# Reshaping a nanobody against a fungal inhibitor I9 domain

A phenylalanine sits on a strand of the target, just ahead of a loop carrying a threonine and a leucine, and the nanobody lays its CDR3 alongside. The target is an inhibitor I9 domain-containing protein from Russulaceae. All structures and outcomes here are computed, and none is measured.

Target sequence: MSATGSTIPLHHSYIVVFKKSASDEVINDQAEKVNLNGGTVERKFSSTLLRGFSAEIPNTYLMTLQQSLTQDDSQIDYIEPDSTVTTQMT

Starting nanobody: QVQLQESGGGLVQAGDSLRLSCTTSGSLSSLIVVGWFRQAPGEEREFGASILRSGRTRYADSVKGRFTISRDNAKNTVYLQMNSLKAEDTAVYYCAAAPDNLLQYSEDDLYWGQGTQVTVSS

Computed backbone of the complex, before any changes:
Amino acid sequence: MSATGSTIPLHHSYIVVFKKSASDEVINDQAEKVNLNGGTVERKFSSTLLRGFSAEIPNTYLMTLQQSLTQDDSQIDYIEPDSTVTTQMT
Amino acid sequence: QVQLQESGGGLVQAGDSLRLSCTTSGSLSSLIVVGWFRQAPGEEREFGASILRSGRTRYADSVKGRFTISRDNAKNTVYLQMNSLKAEDTAVYYCAAAPDNLLQYSEDDLYWGQGTQVTVSS
């Protein structure tokens, strides 16, 4: 696998989904941390259809977030990619 | 601006299956999340299932294991396969979506279809 991103993107938009017990304040605080750590929050969701936000998240900070999901008291349920592959196939 | 149209409802017997369809007027890829809600007479509308445009699914406990949500981008359609139907599944089923045209979405910002009736007789 090449670090130049031939088939694996370096970073993309993600959806960060929270547990239903998470307050709007928790969601907003995490969204702001993404902005402070080099990301760009795109959209926020506070509905029964989806609770969380979408953002561009740098790979280094994404690794930190994914590490925190292994903790029992994490308010984040999961994080998933939200964008199509941008790498050209030729 | 997004129009959602449900179809596939009807009258079935307990234990039967039905598949609901939700067809979108635009590209399904422009919808961040699509889901199904249902409302029995005299009850509040309740969440059933959802699917992110990544394909990740979520289900209410009452339908988990019996219902399957899926998407077909080429047809701009989200499906709800409902198996092992029970009388308590009787409801109007609504498709709902959050497109990618707002910075914040609350319940009032979701786009909704008109609903399709599912009736399960015993």
């Amino acid at each position: 696998m090449s670090a130049t991103g031939s088939t694996i993107p370096l970073h993309h938009s993600y959806i960060v989904v929270f547990k239903k017990s998470a307050s709007d304040e928790v969601i907003n605080d995490q969204a702001e941390k993404v902005n402070l750590n080099g990301g760009t929050v795109e959209r926020k969701f506070s509905s029964t259809l989806l609770r969380g936000f979408s953002a561009e998240i740098p790979n280094t900070y994404l690794m930190t977030l994914q590490q925190s999901l292994t903790q029992d008291d994490s308010q984040i349920d999961y994080i998933e990619p939200d964008s199509t592959v941008t790498t050209q196939m030729t | 601006q997004v129009q959602l149209q449900e179809s596939g409802g009807g009258l079935v017997q307990a234990g039967d299956s039905l598949r609901l369809s939700c067809t979108t007027s635009g590209s399904l890829s422009s919808l961040i999340v699509v889901g199904w809600f249902r409302q029995a007479p005299g009850e509040e509308r309740e969440f059933g299932a959802s699917i992110l445009r990544s394909g990740r699914t979520r289900y209410a406990d009452s339908v988990k294991g019996r219902f399957t949500i899926s998407r077909d981008n080429a047809k701009n359609t989200v499906y709800l396969q409902m198996n092992s139907l029970k009388a308590e599944d009787t409801a109007v089923y609504y498709c709902a979506a959050a497109p990618d045209n707002l910075l914040q979405y609350s319940e009032d910002d979701l786009y909704w279809g008109q609903g399709t009736q599912v009736t399960v007789s015993s």

Numbering runs sequentially along each chain, without an antibody scheme. In the starting model, the binder's L103 and Y105 pair backbone to backbone with the target's K44–S46 stretch. The binder's I32 and Y105 rest on target F45, while V33, F37 and L110 gather around target L49. CDR2 covers the target's I15, Y78 and E80. Every swap is in the binder, and each mutant is compared with the template, the best design so far.

## 1. L103A/Y105D/S106T/E107S

The predicted effect of L103A/Y105D/S106T/E107S on binding is a reduction. CDR3 loses its backbone pairing with the target's K44 and S46, along with the hydrogen bonds from E107 to target T48. Binder A98 now meets F45, but none of the new residues holds a steady contact. The loop seems to have come away, though no single swap can be blamed.

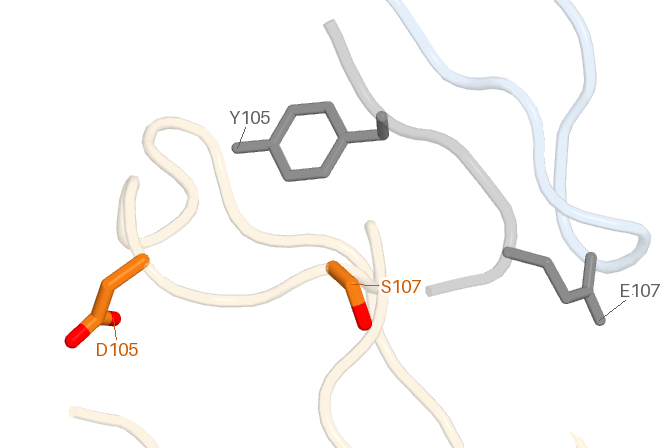
Y105D/E107S, with the old binder laid onto the new pose: old side chains are gray and new ones orange, and no target residue (otherwise blue) is near enough to draw. The close-ups each come from a single predicted structure, whose polar contacts are dashed; the discussion ignores those that don't recur across predictions.

## 2. I32F

I32F, in CDR1, is predicted to bind about as tightly as the template. Like the isoleucine, the ring lies against target F45, and it also reaches R43. There appears to be room for extra bulk but little reward, and the template stays.

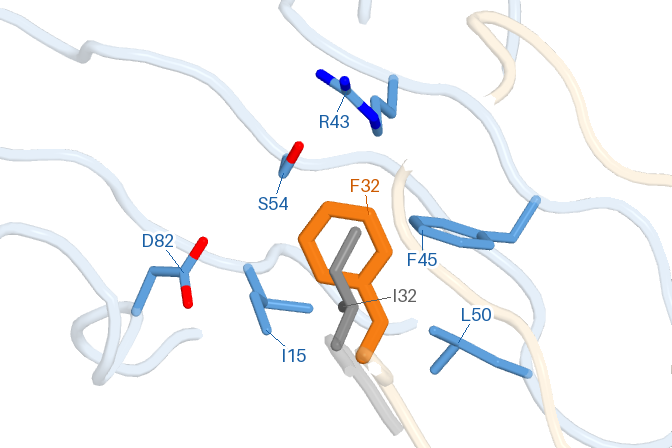
I32F near the target's I15, R43, F45 and L50.

## 3. G35L

The computed outcome of G35L is a large loss of binding. The glycine, at the end of CDR1, only grazes target L49, and the mutant has no reliable pose. A leucine may crowd that target loop or disturb the nanobody's own packing.

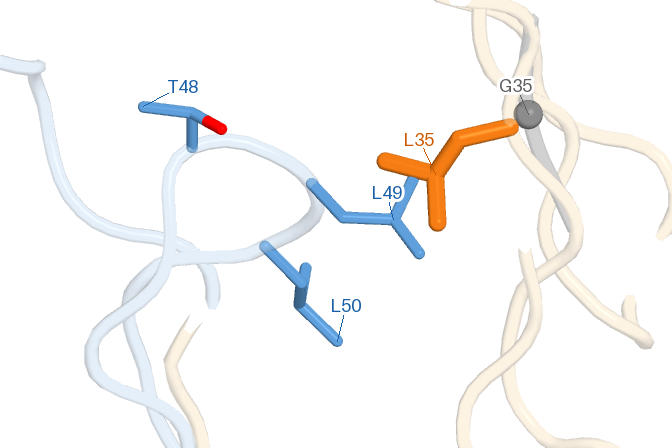
G35L laid onto the template's pose, beside the target's T48, L49 and L50.

## 4. A97L/L103Q/Y105I/L110P

A97L/L103Q/Y105I/L110P behaves in the model as a weaker binder. CDR3 again gives up its pairing with the target strand, and I105 ends up brushing the target's D24 and N28. P110 sits on target S47, where the leucine covered L49, and L97 stays peripheral. Losing the pairing is a plausible cause.

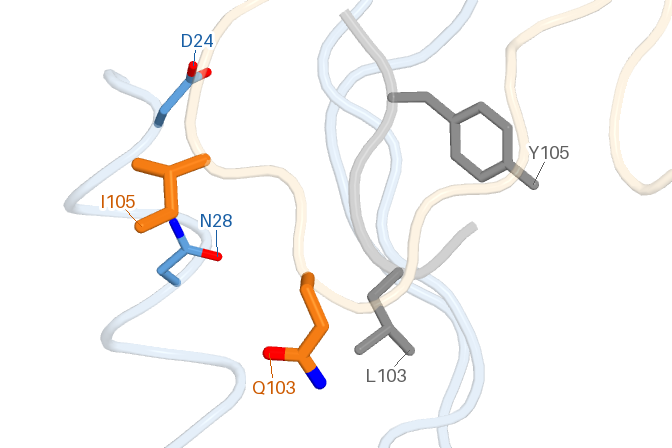
Y105I/L103Q, with the old binder laid onto the new pose, near the target's D24 and N28.

## 5. R56I/R58S/E107I/L110P

For predicted binding, R56I/R58S/E107I/L110P is severely detrimental. It removes the side chains that form a salt bridge to target E80 (R56), hydrogen-bond to T48 (R58 and E107) and cover L49 (L110). With CDR2 and CDR3 altered together and no dependable pose, the losses cannot be separated.

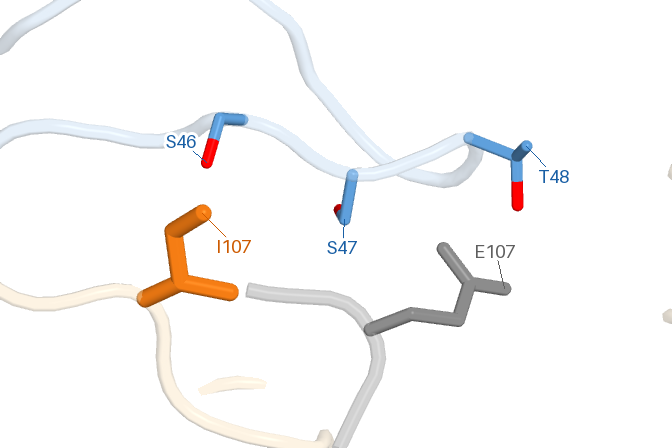
E107I laid onto the template's pose, beside the target's S46, S47 and T48.

## 6. S54N/Y105K

Incorporating S54N/Y105K is expected to reduce affinity. In the template, S54 hydrogen-bonds to target E80 and Y105 lies on F45. The mutant's placement is uncertain, but a lysine seems ill suited to a hydrophobic spot near the target's basic R43 and K44. The asparagine may also contribute.

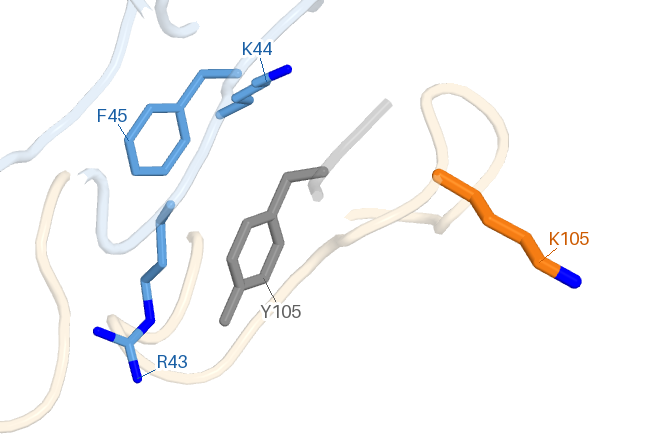
Y105K laid onto the template's pose, near the target's R43, K44 and F45.

## 7. R56L/R58Q

The modelled effect of R56L/R58Q, in CDR2, is an improvement. L56 still lies against the target's Y78 and E80, though the salt bridge is gone. R58 bonded to the backbone of target T48, whereas Q58 bonds to K20 and D77 and rests on Y78. Framework F47 also gains contact with target K20. An amide can both donate and accept hydrogen bonds, which may suit a lysine beside an aspartate. Both swaps enter the template.

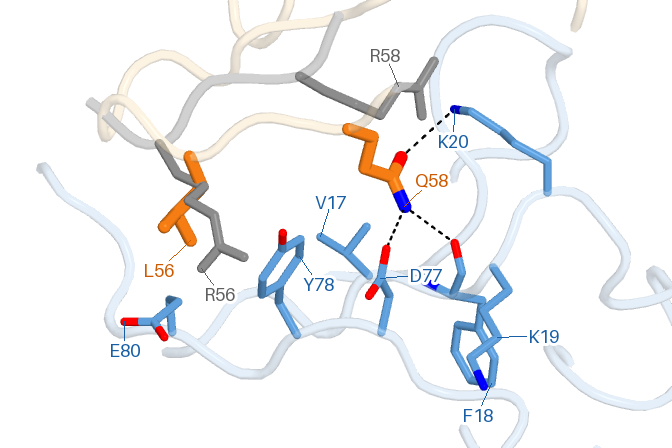
R56L/R58Q among the target's K20, D77, Y78 and E80.

## 8. E107A

E107A is predicted to bind more loosely than the template. The glutamate lies against target T48 and hydrogen-bonds to both its side chain and its backbone, while alanine merely skims S47. This lone swap suggests that the carboxylate anchors CDR3 to the target loop.

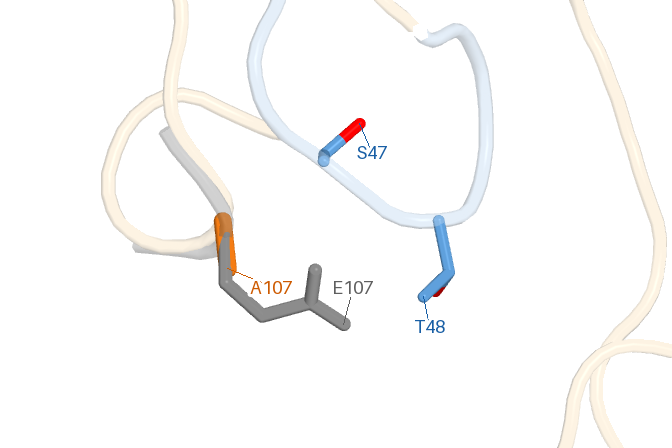
E107A beside the target's S47 and T48.

## 9. L102V/Y105F

The predicted outcome of L102V/Y105F is no real change in binding. F105 keeps the pairing with the target's K44 and S46 and touches F45, S47 and L50, while V102 lacks the leucine's backbone bond to R43. The tyrosine hydroxyl looks dispensable, unless the swaps offset each other. Neither is kept.

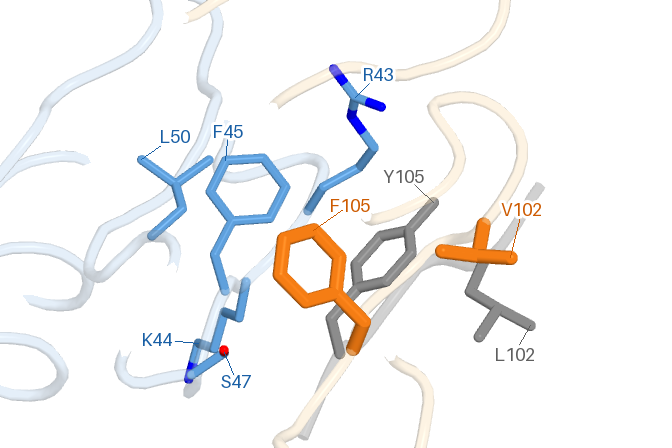
L102V/Y105F along the target's R43, K44, F45, S47 and L50.

## 10. G35L

G35L, now on the template with the revised CDR2, behaves as a badly compromised binder in the prediction. Again no convincing pose emerges. The new contacts at 58 apparently cannot compensate for a leucine replacing the glycine next to target L49.

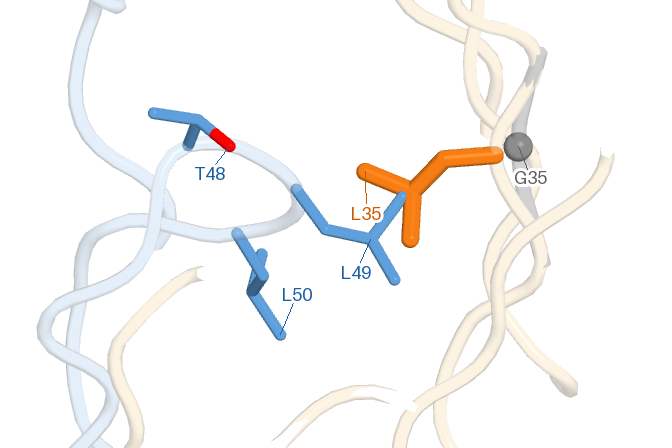
G35L laid onto the current template's pose, beside the target's T48, L49 and L50.

## 11. Y105L

As far as modelled binding goes, Y105L is beneficial. Leucine preserves the pairing with the target's K44 and S46 and packs against F45 and S47. Elsewhere, binder I32 trades target R43 for L50, and S54 regains its bond to E80. A compact hydrophobic side chain may seat better, but mutant 9 made similar adjustments without a gain, so contacts alone do not explain it. L105 joins the template.

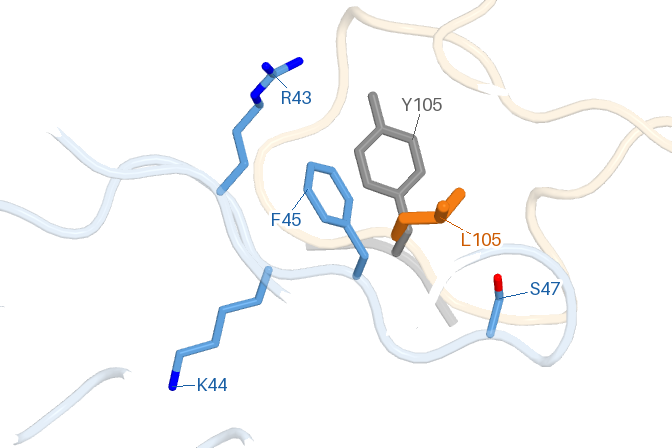
Y105L beside the target's R43, K44, F45 and S47.

## 12. G35H/S54I

Incorporating G35H/S54I is predicted to reduce affinity sharply. Histidine puts bulk beside target L49, and isoleucine cannot make the serine's hydrogen bond to target E80. No trustworthy pose results. Given the leucine mutants at 35, the histidine alone could be responsible.

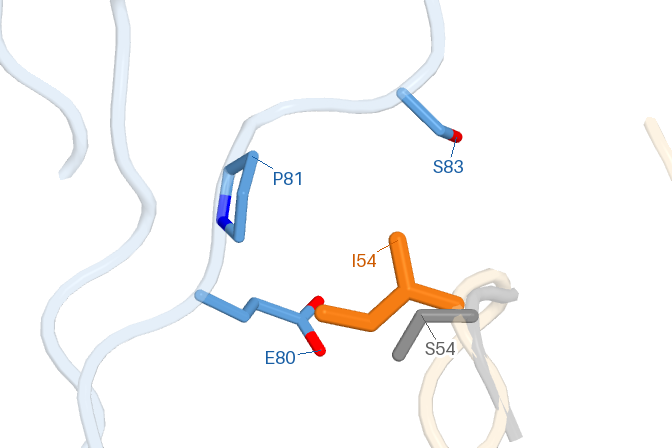
S54I laid onto the template's pose, near the target's E80, P81 and S83.

## 13. I32L/L103Y

The computed effect of I32L/L103Y on binding is neutral. L32 keeps the target's F45 and L50 but lets go of I15. Y103 adds contact with target E42 and retains the backbone bond to K44, an interaction that needs no particular side chain. The template is unchanged.

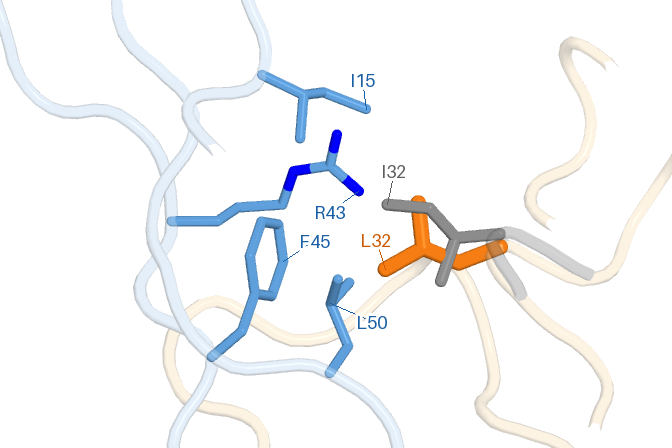
I32L near the target's I15, R43, F45 and L50.

## 14. I32L/R53K/L56S/Q104Y

I32L/R53K/L56S/Q104Y is predicted to be a tighter binder than the template. S56 stays on target Y78 and gains a hydrogen bond to E80. Y104 lies against the target's K44 and S46, where glutamine hardly made contact. L32 sits as in mutant 13, and K53 forfeits the arginine's salt bridge to target D82. The serine and tyrosine are plausible sources of the gain, but neither is tested alone. All four swaps carry forward.

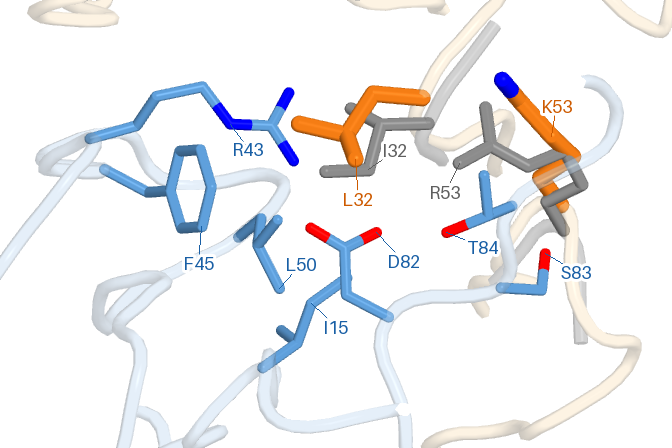
I32L/R53K near the target's I15, F45, L50 and D82.

## 15. G35T/L52F/S56T/L103V

The modelled outcome of G35T/L52F/S56T/L103V is a loss of binding. T35 presses on target L49, and F52 spreads from I15 onto L50, Y78 and E80. T56 keeps the bond to E80 but leaves Y78, while V103 stays paired with K44. Meanwhile, binder V33 loses target L50, and Q58 loses the backbone of F18. The added bulk may be prying neighboring contacts apart.

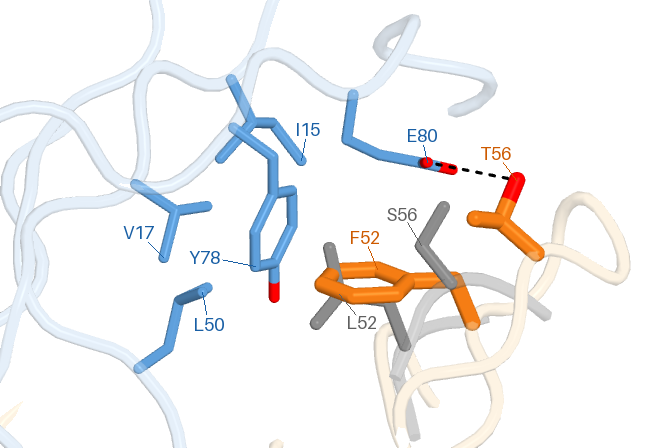
L52F/S56T among the target's I15, V17, L50, Y78 and E80.

## 16. L52Y/T57W/A96Y/S106N

L52Y/T57W/A96Y/S106N behaves in the model as a much weaker binder. Y52 hydrogen-bonds to target Y78 and Y96 packs against L49, while W57 and N106 remain marginal. The pose shifts, however, pulling binder V33 off the target's L49 and L50, and L32 off L50. The new rings probably displace CDR1 from its hydrophobic seat.

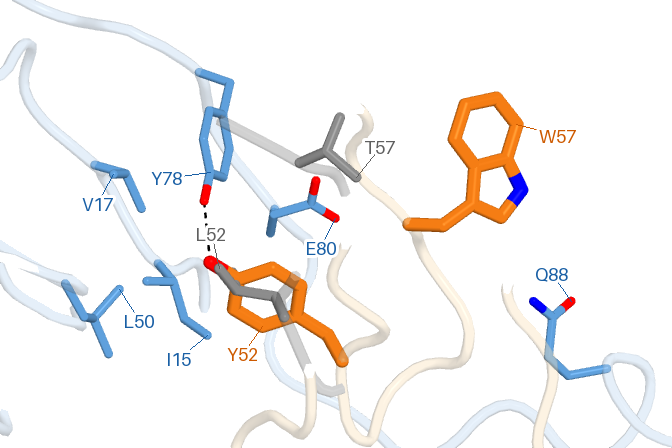
L52Y/T57W near the target's I15, L50, Y78 and E80.

## 17. Q58Y/L102E

For predicted binding, Q58Y/L102E is strongly detrimental. In this template, Q58 bonds to the target's K20, D77 and F18 backbone and rests on V17 and Y78. Tyrosine retains only D77 and Y78. E102, like the leucine, scarcely reaches target R43, so its charge finds no steady partner. The broken network at 58 is the likelier cause, though it is not isolated.

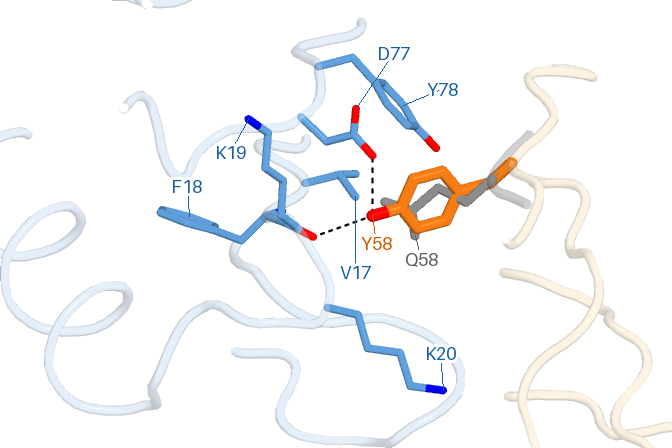
Q58Y among the target's V17, F18, K20, D77 and Y78.

## 18. S56N/Q58R

Incorporating S56N/Q58R is expected to lower affinity. N56 reproduces the serine's contacts with the target's Y78 and E80. R58 forms a salt bridge with target D77 but abandons V17, F18 and K20, and framework F47 loses K20 too. As in mutant 7, the glutamine-bearing design is favored, perhaps because arginine cannot accept a hydrogen bond from lysine.

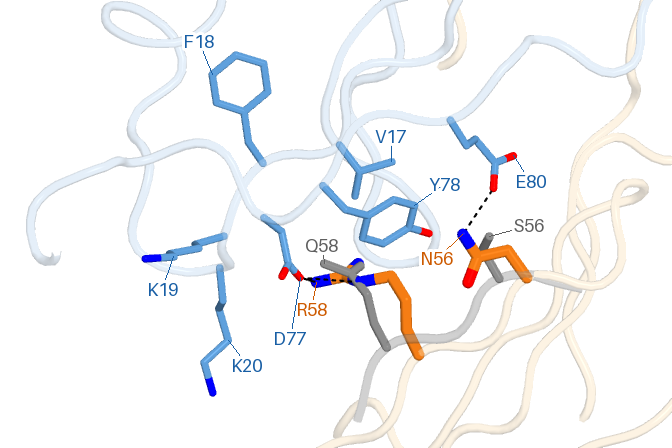
S56N/Q58R near the target's K20, D77, Y78 and E80.

## 19. G35Q/S50I/S54G/S56I

The predicted effect of G35Q/S50I/S54G/S56I is a steep reduction in binding. G54 and I56 give up the serines' hydrogen bonds to target E80, and I50 adds little. Q35 contacts target L49, while the binder's V33, F37 and F47 lose L50, T48 and K20, respectively. Crowding at 35 and the lost polar contacts may both contribute.

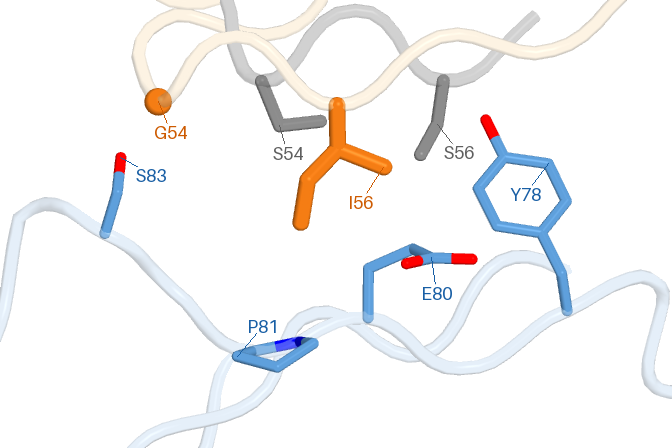
S54G/S56I near the target's Y78, E80, P81 and S83.

## What the target asks of a binder

The best design is mutant 14, which carries I32L/R53K/R56S/R58Q/Q104Y/Y105L relative to the start. It is predicted to bind far better than the original, with a confidently modelled interface.

Final nanobody: QVQLQESGGGLVQAGDSLRLSCTTSGSLSSLLVVGWFRQAPGEEREFGASILKSGSTQYADSVKGRFTISRDNAKNTVYLQMNSLKAEDTAVYYCAAAPDNLLYLSEDDLYWGQGTQVTVSS

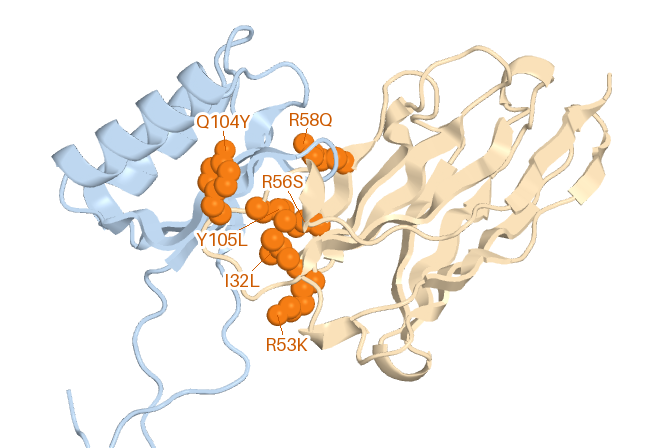
The final complex, with the target pale blue, the binder pale orange and side chains that differ from the start as orange spheres.

The predictions favor a CDR3 that pairs with the target's K44–S46 backbone through binder positions 103 and 105. Leucine does best at 105, against target F45, and aromatic rings are tolerated. The mutants with aspartate, lysine or isoleucine there fare worse, though all carry other swaps. Binder E107 should stay to hold target T48. The best design also places Y104 over target K44 and D100 in a salt bridge with R43.

The target's I15, F45, L49 and L50 are best met by the binder's hydrophobic L32, V33, F37, L52 and L110. On the polar flank, the models favor glutamine at 58 for target K20 and D77, and small hydrogen-bond donors at 54 and 56 for E80. Salt bridges from CDR2 appear expendable.

The predictions argue against replacing binder G35, since every mutant that does so loses ground. They also disfavor, with less certainty, aromatic rings at 52 or 58 and any set of swaps that lifts CDR3 off the target strand.